# Reshaping a nanobody against glutathione peroxidase

The target, glutathione peroxidase: MTEPETTPPVETVAAGDVPPDHLAINPRSPHFDAEKLRRGIGIRFKGVVRNNVEEYCISEGWVRVQAGRTTDRKGNPLTLKLTGPVEAWYEDLGENPPVAKI

The starting nanobody: QVQLVESGGGLVQAGGSLRLSCAASGSISSINIMGWYRQAPGKERELVAAITSDGSTYYADSVKGRFTISRDNAKNTVYLQMNSLKPEDTAVYYCNFKEYTDYGGDLDQEDYWGKGTPVTVSS

The two are predicted to dock like this:
């Protein structure tokens, strides 16, 4: 009978070489991490690869994207929060990188 | 379609205050930016302040610390509190509503503009 109480094998996609749960490209953000960003971050949002992501949070399920060319006089971009499933991976890992997701 | 109704402009002495309001009605998406632009005679229209549907704000450097933008999402109304007004703030102020639709890879943007409300700051 059984059986030690092992949980199912943890799929370690999120525990592998994956980006963190929360990352931002703005250097003033507490979620900025230049070393991780330098590797290139791929983002899939609601099933679609997306290029213009300024910030994401996988566990909370959102991304922030630039709002086109809407800027103040100094050119600071506005961003918009979009809610939905987020997946992320490092672009420096070649084909089939491990993917961070829920 | 979105309709915008502005109010609150007028004539005020330097150092005074005004509060602009702009109410949006019609079919309103949940992803939007409301804001204020201004245009003085002989100048290009410039962004003064903006606020996103999630509450993020931007201000032109010329108004930081003097102007405050806010919104009431239940009323779809944006406000611009203008304090410590200067003669160089004299302009027609335009309410702007940017509505966004996410088609997966990019956002589709639709712009709506108010008719403008004149603000004159006398010295």
């Amino acid at each position: 009978m059984t059986e030690p109480e092992t949980t199912p094998p943890v799929e370690t996609v999120a525990a592998g070489d994956v980006p963190p749960d929360h990352l931002a490209i703005n250097p003033r953000s507490p979620h900025f991490d230049a070393e991780k960003l330098r590797r290139g971050i791929g983002i899939r949002f609601k099933g679609v690869v997306r290029n213009n992501v300024e910030e994401y949070c996988i566990s909370e399920g959102w991304v922030r994207v630039q709002a086109g060319r809407t800027t103040d006089r100094k050119g600071n971009p506005l961003t918009l929060k979009l809610t939905g499933p987020v997946e992320a991976w490092y672009e420096d890992l070649g084909e089939n990188p491990p993917v961070a997701k829920i | 379609q979105v309709q915008l109704v502005e109010s609150g402009g007028g004539l005020v002495q330097a150092g005074g205050s005004l509060r602009l309001s702009c109410a949006a009605s019609g079919s309103i998406s949940s992803i939007n930016i409301m804001g204020w632009y201004r245009q003085a005679p002989g100048k290009e229209r410039e962004l003064v302040a903006a606020i996103t549907s999630d509450g993020s704000t931007y201000y032109a450097d010329s108004v930081k610390g003097r102007f405050t933008i806010s919104r009431d999402n239940a009323k779809n109304t944006v406000y611009l509190q203008m304090n410590s007004l200067k003669p160089e703030d004299t302009a027609v102020y335009y309410c702007n509503f940017k509505e966004y639709t996410d088609y997966g890879g990019d956002l589709d943007q639709e712009d709506y503009w108010g008719k403008g409300t004149p603000v004159t700051v006398s010295s």

The target site combines strand residues, including V65 and T79 to L82, with loops carrying V48 to R50 and much of A67 to L78. Numbering is sequential along each chain and follows no antibody scheme.

Every structure and effect described here comes from computation, and none has been measured. Each variant is built on the baseline, the best design so far, and compared with it.

## G105N

Binder G105, in CDR3, grazes target V48 and R50. How does G105N alter recognition of the target?

Predicted recognition is about the same, so the baseline stays. N105 only brushes target V49, R50 and N52, suggesting room for a side chain but little for it to hold.

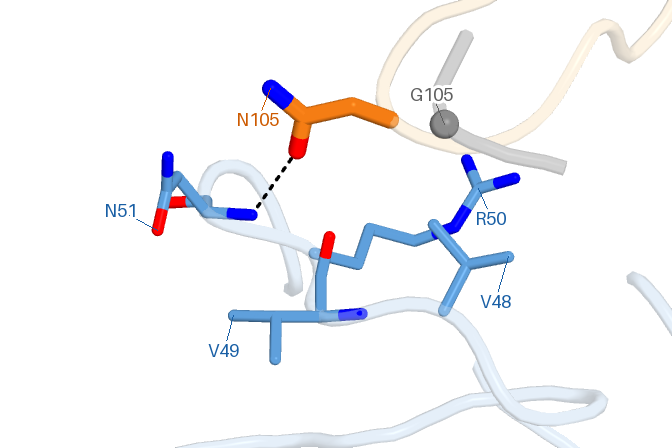
G105N near target V48 to N51, with the old residue gray, the new one orange and target residues blue. The close-ups each come from a single predicted structure, whose polar contacts are dashed; the text goes by what most predictions agree on, which may be fewer bonds.

## I33K

In CDR1, binder I33 rests against target L78 and L80. A basic question: what does I33K do to affinity?

It sharply reduces predicted affinity, and no reliable binding pose emerges. Placing a charge against two leucines probably costs lysine its surrounding water without supplying a partner.

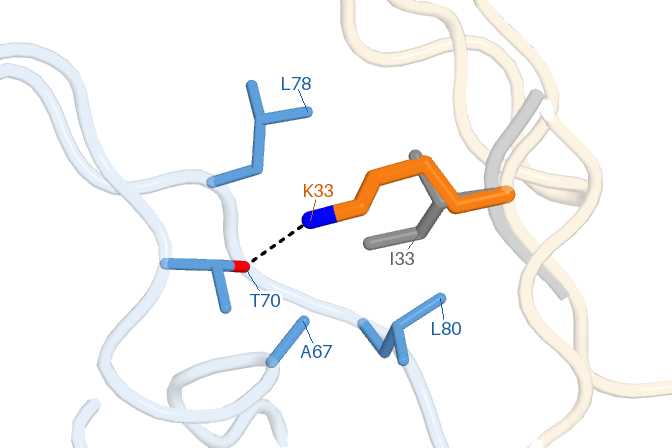
I33K with target A67, T70, L78 and L80.

## A50P+D102N+G104L

Binder A50, in CDR2, skims target L78. In CDR3, D102 forms a salt bridge with target R50, and the G104 backbone hydrogen-bonds to the same arginine. Would A50P+D102N+G104L lose grip?

Yes, its modelled grip loosens greatly, and its placement becomes uncertain. Neutralising D102 is a plausible cause, although proline or leucine could also strain the backbone.

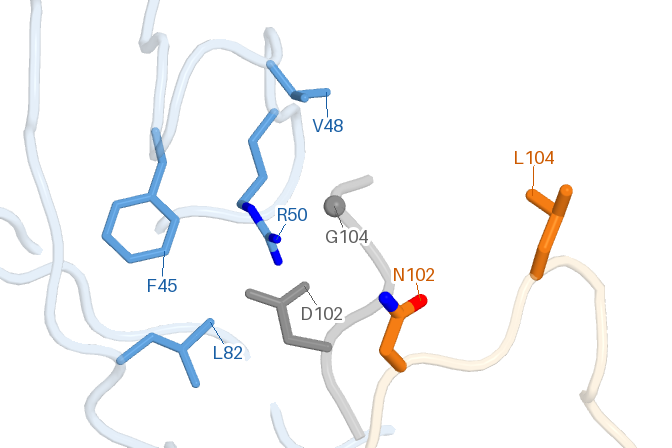
D102N+G104L laid onto the baseline pose, near target F45, V48, R50 and L82.

## D102R

Now only binder D102, the partner of target R50, changes. Does D102R make the binder stickier?

No, it is predicted to be far less sticky, with no dependable pose. An attractive pair of charges has presumably become a repulsive one.

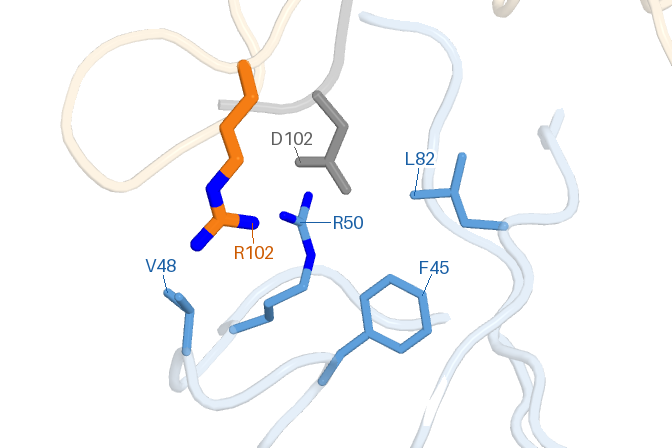
D102R with target F45, V48, R50 and L82.

## I31E

Binder I31, in CDR1, lies against target L80 and L82. Gain, loss or no change from I31E?

A predicted loss. E31 keeps only the L82 contact, and binder L107 no longer packs there. A carboxylate probably suits this oily patch poorly.

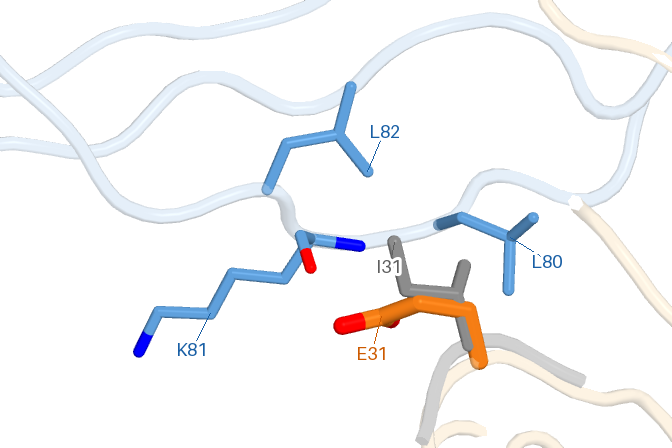
I31E beside target L80, K81 and L82.

## I31L+I33V+D54Q

Together, binder I31 and I33 cover target L78, L80 and L82. In CDR2, D54 forms a salt bridge with target R64 and leans on K81. How does I31L+I33V+D54Q alter recognition?

Predicted recognition improves, and this becomes the baseline. L31 holds target L82, while V33 merely brushes A67. Q54 lies along target L80 and K81 and hydrogen-bonds to the K81 backbone. Binder Y100 gains a hydrogen bond to the target G68 backbone, and Y58 releases target P77. Those backbone bonds may outweigh the lost contacts, but this variant cannot apportion credit.

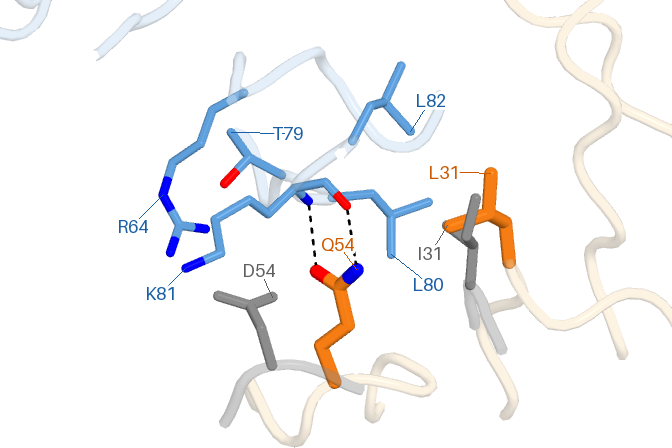
I31L+D54Q with target R64 and T79 to L82.

## T52W+Q54V+Q109Y

Binder T52, in CDR2, sits on target L78 and L80, Q54 holds the target K81 backbone, and CDR3's Q109 grazes target G68. What does T52W+Q54V+Q109Y do to affinity?

Expected affinity falls steeply, leaving no trustworthy pose. Tryptophan may be too large here, and valine's side chain cannot hydrogen-bond, but neither effect is isolated.

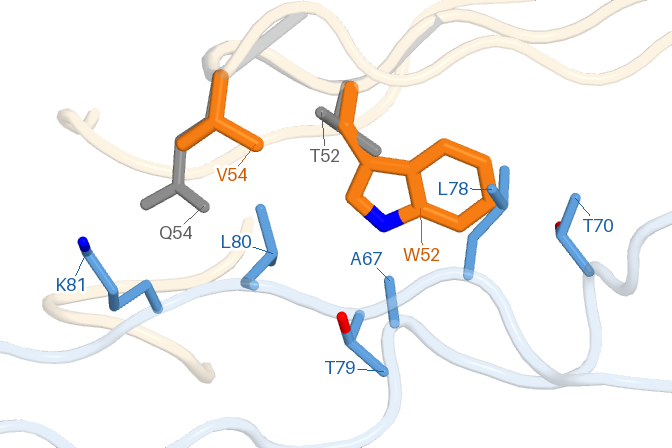
T52W+Q54V laid onto the baseline pose, near target A67, T70 and L78 to K81.

## V33M+G105H+L107T

Binder V33 lightly meets target A67, G105 skirts target V48 to N51, and CDR3's L107 nestles against target V65 and L82. Would V33M+G105H+L107T lose grip?

Yes, its computed grip is far looser, and the pose changes. M33 reaches target A67, L78 and L80, H105 grazes target N26 and T79, and T107 has no stable partner. Losing the leucine anchor may contribute, as may the added bulk.

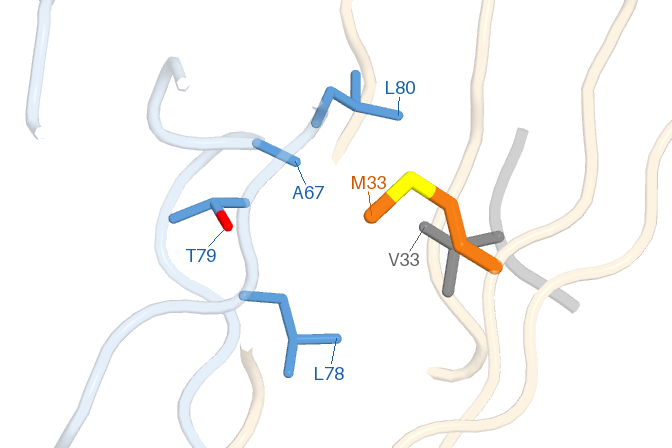
V33M with target A67 and L78 to L80.

## Y58W

Binder Y58, in CDR2, spans target T70, T71, D72 and L78. Does Y58W make the binder stickier?

No, it is predicted to be about equally sticky and is not kept. W58 retains only target L78, so the contacts do not explain the tie.

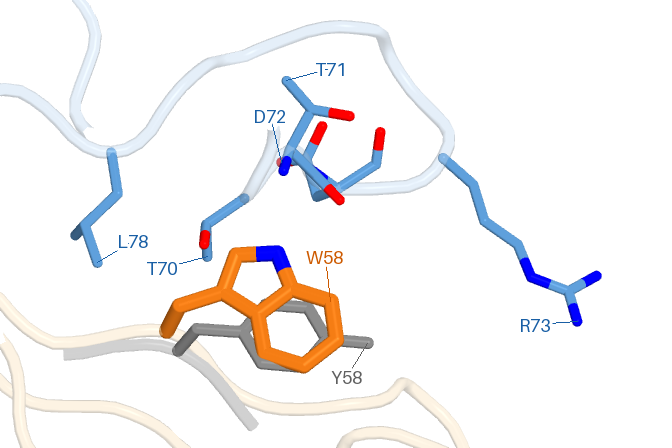
Y58W beside target T70 to R73 and L78.

## Q54D

Binder Q54 contacts target L80 and K81, including the K81 backbone. Gain, loss or no change from Q54D, which restores the starting residue?

A computed loss. D54 recovers the salt bridge to target R64 and keeps the backbone bond, but leaves L80. Binder T52 loses target L78, and Y100 its bond to target G68. Glutamine itself therefore helps in this setting, perhaps because its length lets neighbouring residues seat better.

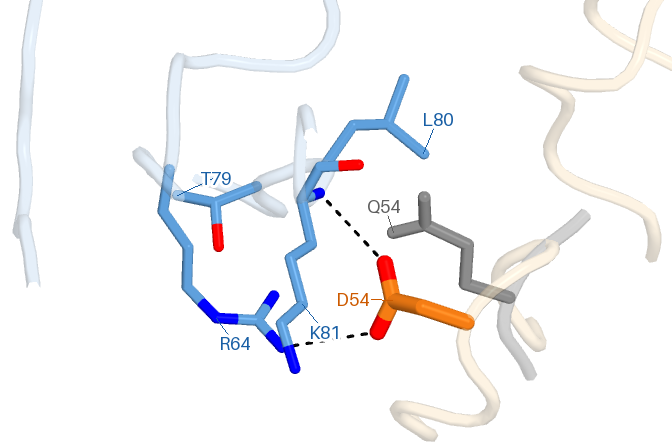
Q54D with target R64 and T79 to K81.

## S56T+Y58E+G104E

Binder S56, in CDR2, just reaches target L78, Y58 covers that leucine and target T70 to D72, and G104 now only skims target V48 and R50. How does S56T+Y58E+G104E alter recognition?

Predicted recognition worsens. T56 and E104 remain marginal, while E58 keeps only target L78. Since Y58W sheds the same contacts harmlessly, added charge is a likelier cause, though no substitution can be singled out.

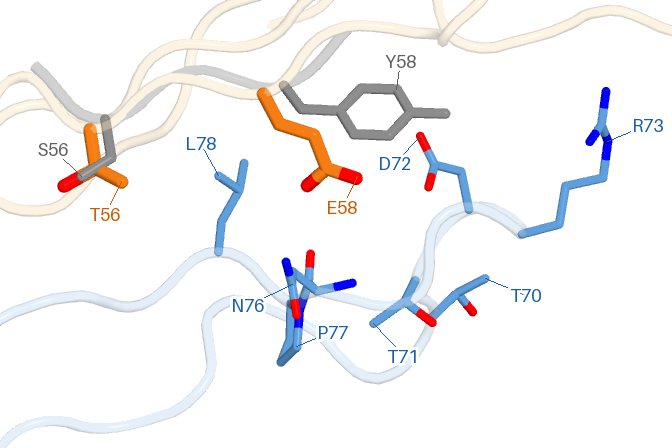
S56T+Y58E with target T70 to R73 and N76 to L78.

## S56M

Binder S56 makes only glancing contact with target L78. What does S56M do to affinity?

It raises predicted affinity and joins the baseline. M56 settles onto target L78 and T79, and binder V33 now meets L78 too, although Y100 loses a hydrogen bond to the target A67 backbone. Methionine's long, nonpolar chain apparently covers surface that serine and threonine cannot.

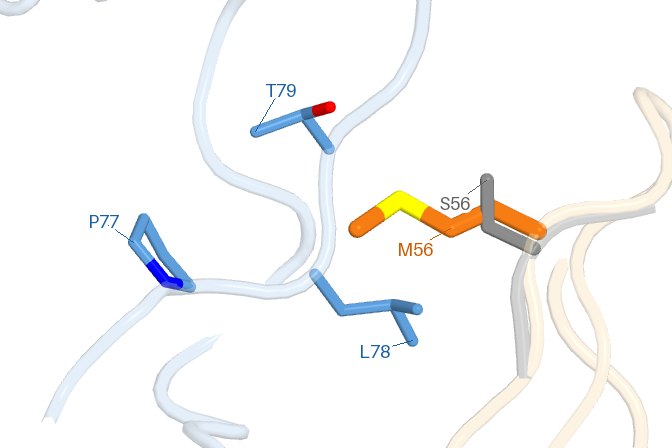
S56M beside target P77, L78 and T79.

## L31K+D102A+G105A

Binder L31 rests on target L82, D102 pairs with target R50, and G105 borders that arginine's loop. Would L31K+D102A+G105A lose grip?

Yes, its expected grip weakens drastically, with no convincing pose. Both removing the salt bridge and putting charge at position 31 echo earlier losses, so either could be responsible.

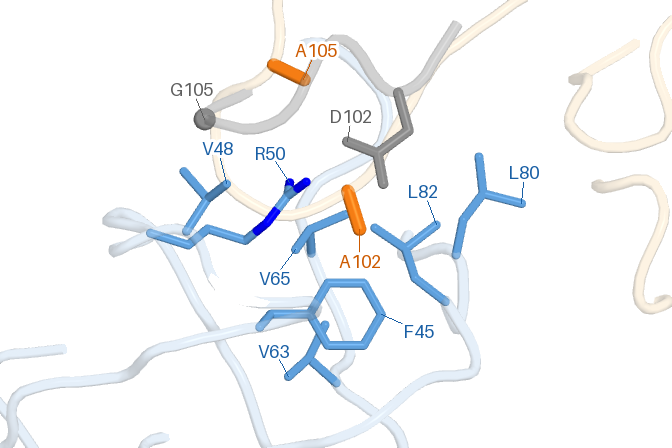
D102A+G105A laid onto the baseline pose, near target F45, V48, R50, V65 and L82.

## Q54D+D106K+Q109E

Binder Q54 lies along target L80 and K81, while CDR3's D106 and Q109 brush target R50 and G68 respectively. Does Q54D+D106K+Q109E make the binder stickier?

No, it is modelled as less sticky. Binder D54, E109 and D61 form salt bridges with target R64, R69 and K74 respectively, while K106 stays peripheral. However, the bond to target K81 disappears, V33 leaves target L78, and Y58 leaves target T70 and T71. Charge pairs, which compete with water, may not repay those losses.

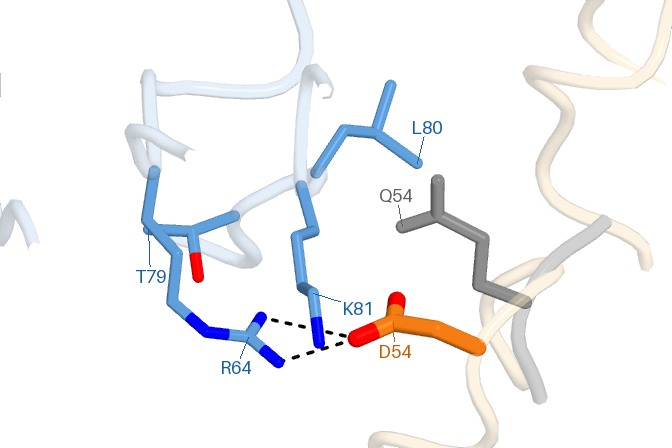
Q54D near target R64, T79, L80 and K81.

## Y58M+E99Q+Q109E

Binder Y58 now sits on target T70 to D72. In CDR3, E99 has no consistent partner and Q109 grazes target G68. Gain, loss or no change from Y58M+E99Q+Q109E?

A predicted gain, and all three enter the baseline. M58 keeps tyrosine's contacts and adds target P77 and L78, while Q99 and E109 add none. A flexible chain may fit this loop better than a ring, though the charge changes could also contribute.

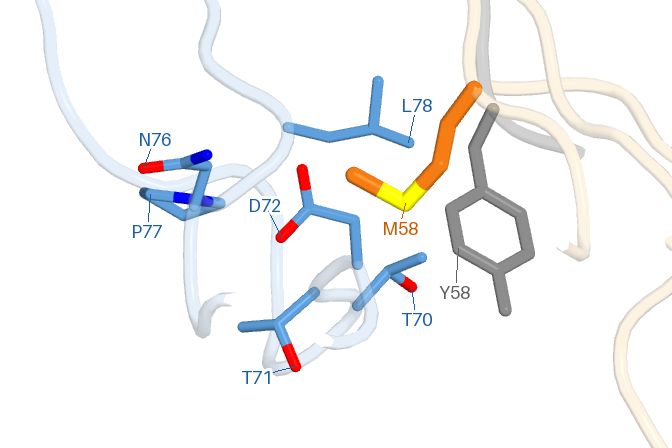
Y58M with target T70 to D72 and N76 to L78.

## D106S

Binder D106 hardly reaches target R50. How does D106S alter recognition?

Predicted recognition is essentially unchanged, and the baseline stands. S106 touches the arginine just as lightly, suggesting that this aspartate's charge matters little.

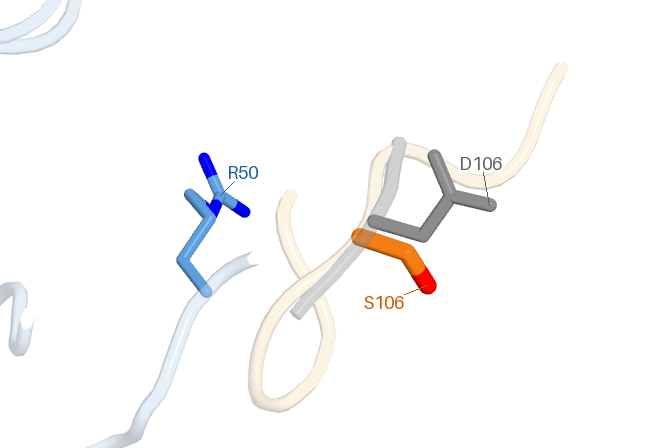
D106S beside target R50.

## What the target wants

The best design overall: QVQLVESGGGLVQAGGSLRLSCAASGSISSLNVMGWYRQAPGKERELVAAITSQGMTMYADSVKGRFTISRDNAKNTVYLQMNSLKPEDTAVYYCNFKQYTDYGGDLDEEDYWGKGTPVTVSS

It carries I31L+I33V+D54Q+S56M+Y58M+E99Q+Q109E and is predicted to bind far better than the start, with a confidently modelled interface.

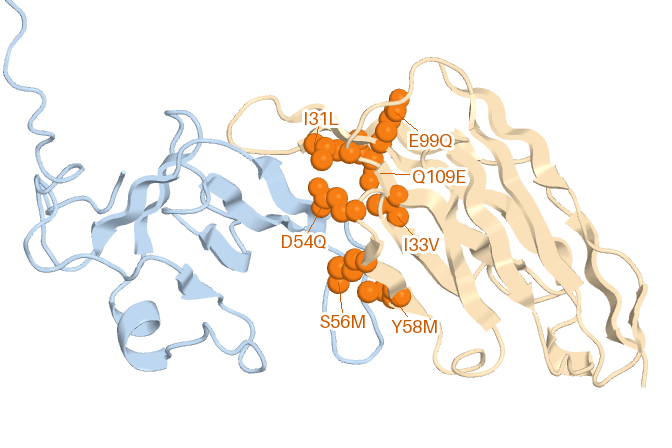
The final complex, with the target pale blue, the binder pale orange and substituted side chains as orange spheres.

The predictions favor nonpolar cover over target L78, L80 and L82. Binder L31 and L107 flank L82, compact T52 meets L78 and L80, and flexible M56 and M58 cover L78 and its neighbours.

They also favor a few well-placed polar groups. Binder Q54 and Y100 combine packing with hydrogen bonds to the target backbone at K81 and G68. Acidic D102 pairs with target R50, and framework D61, never varied here, pairs with target R73. Binder positions 105 and 106 tolerate the small polar replacements tried.

The predictions argue against charge at binder positions 31 and 33, replacing the acid at 102, and trading Q54 for aspartate, even when that buys a salt bridge.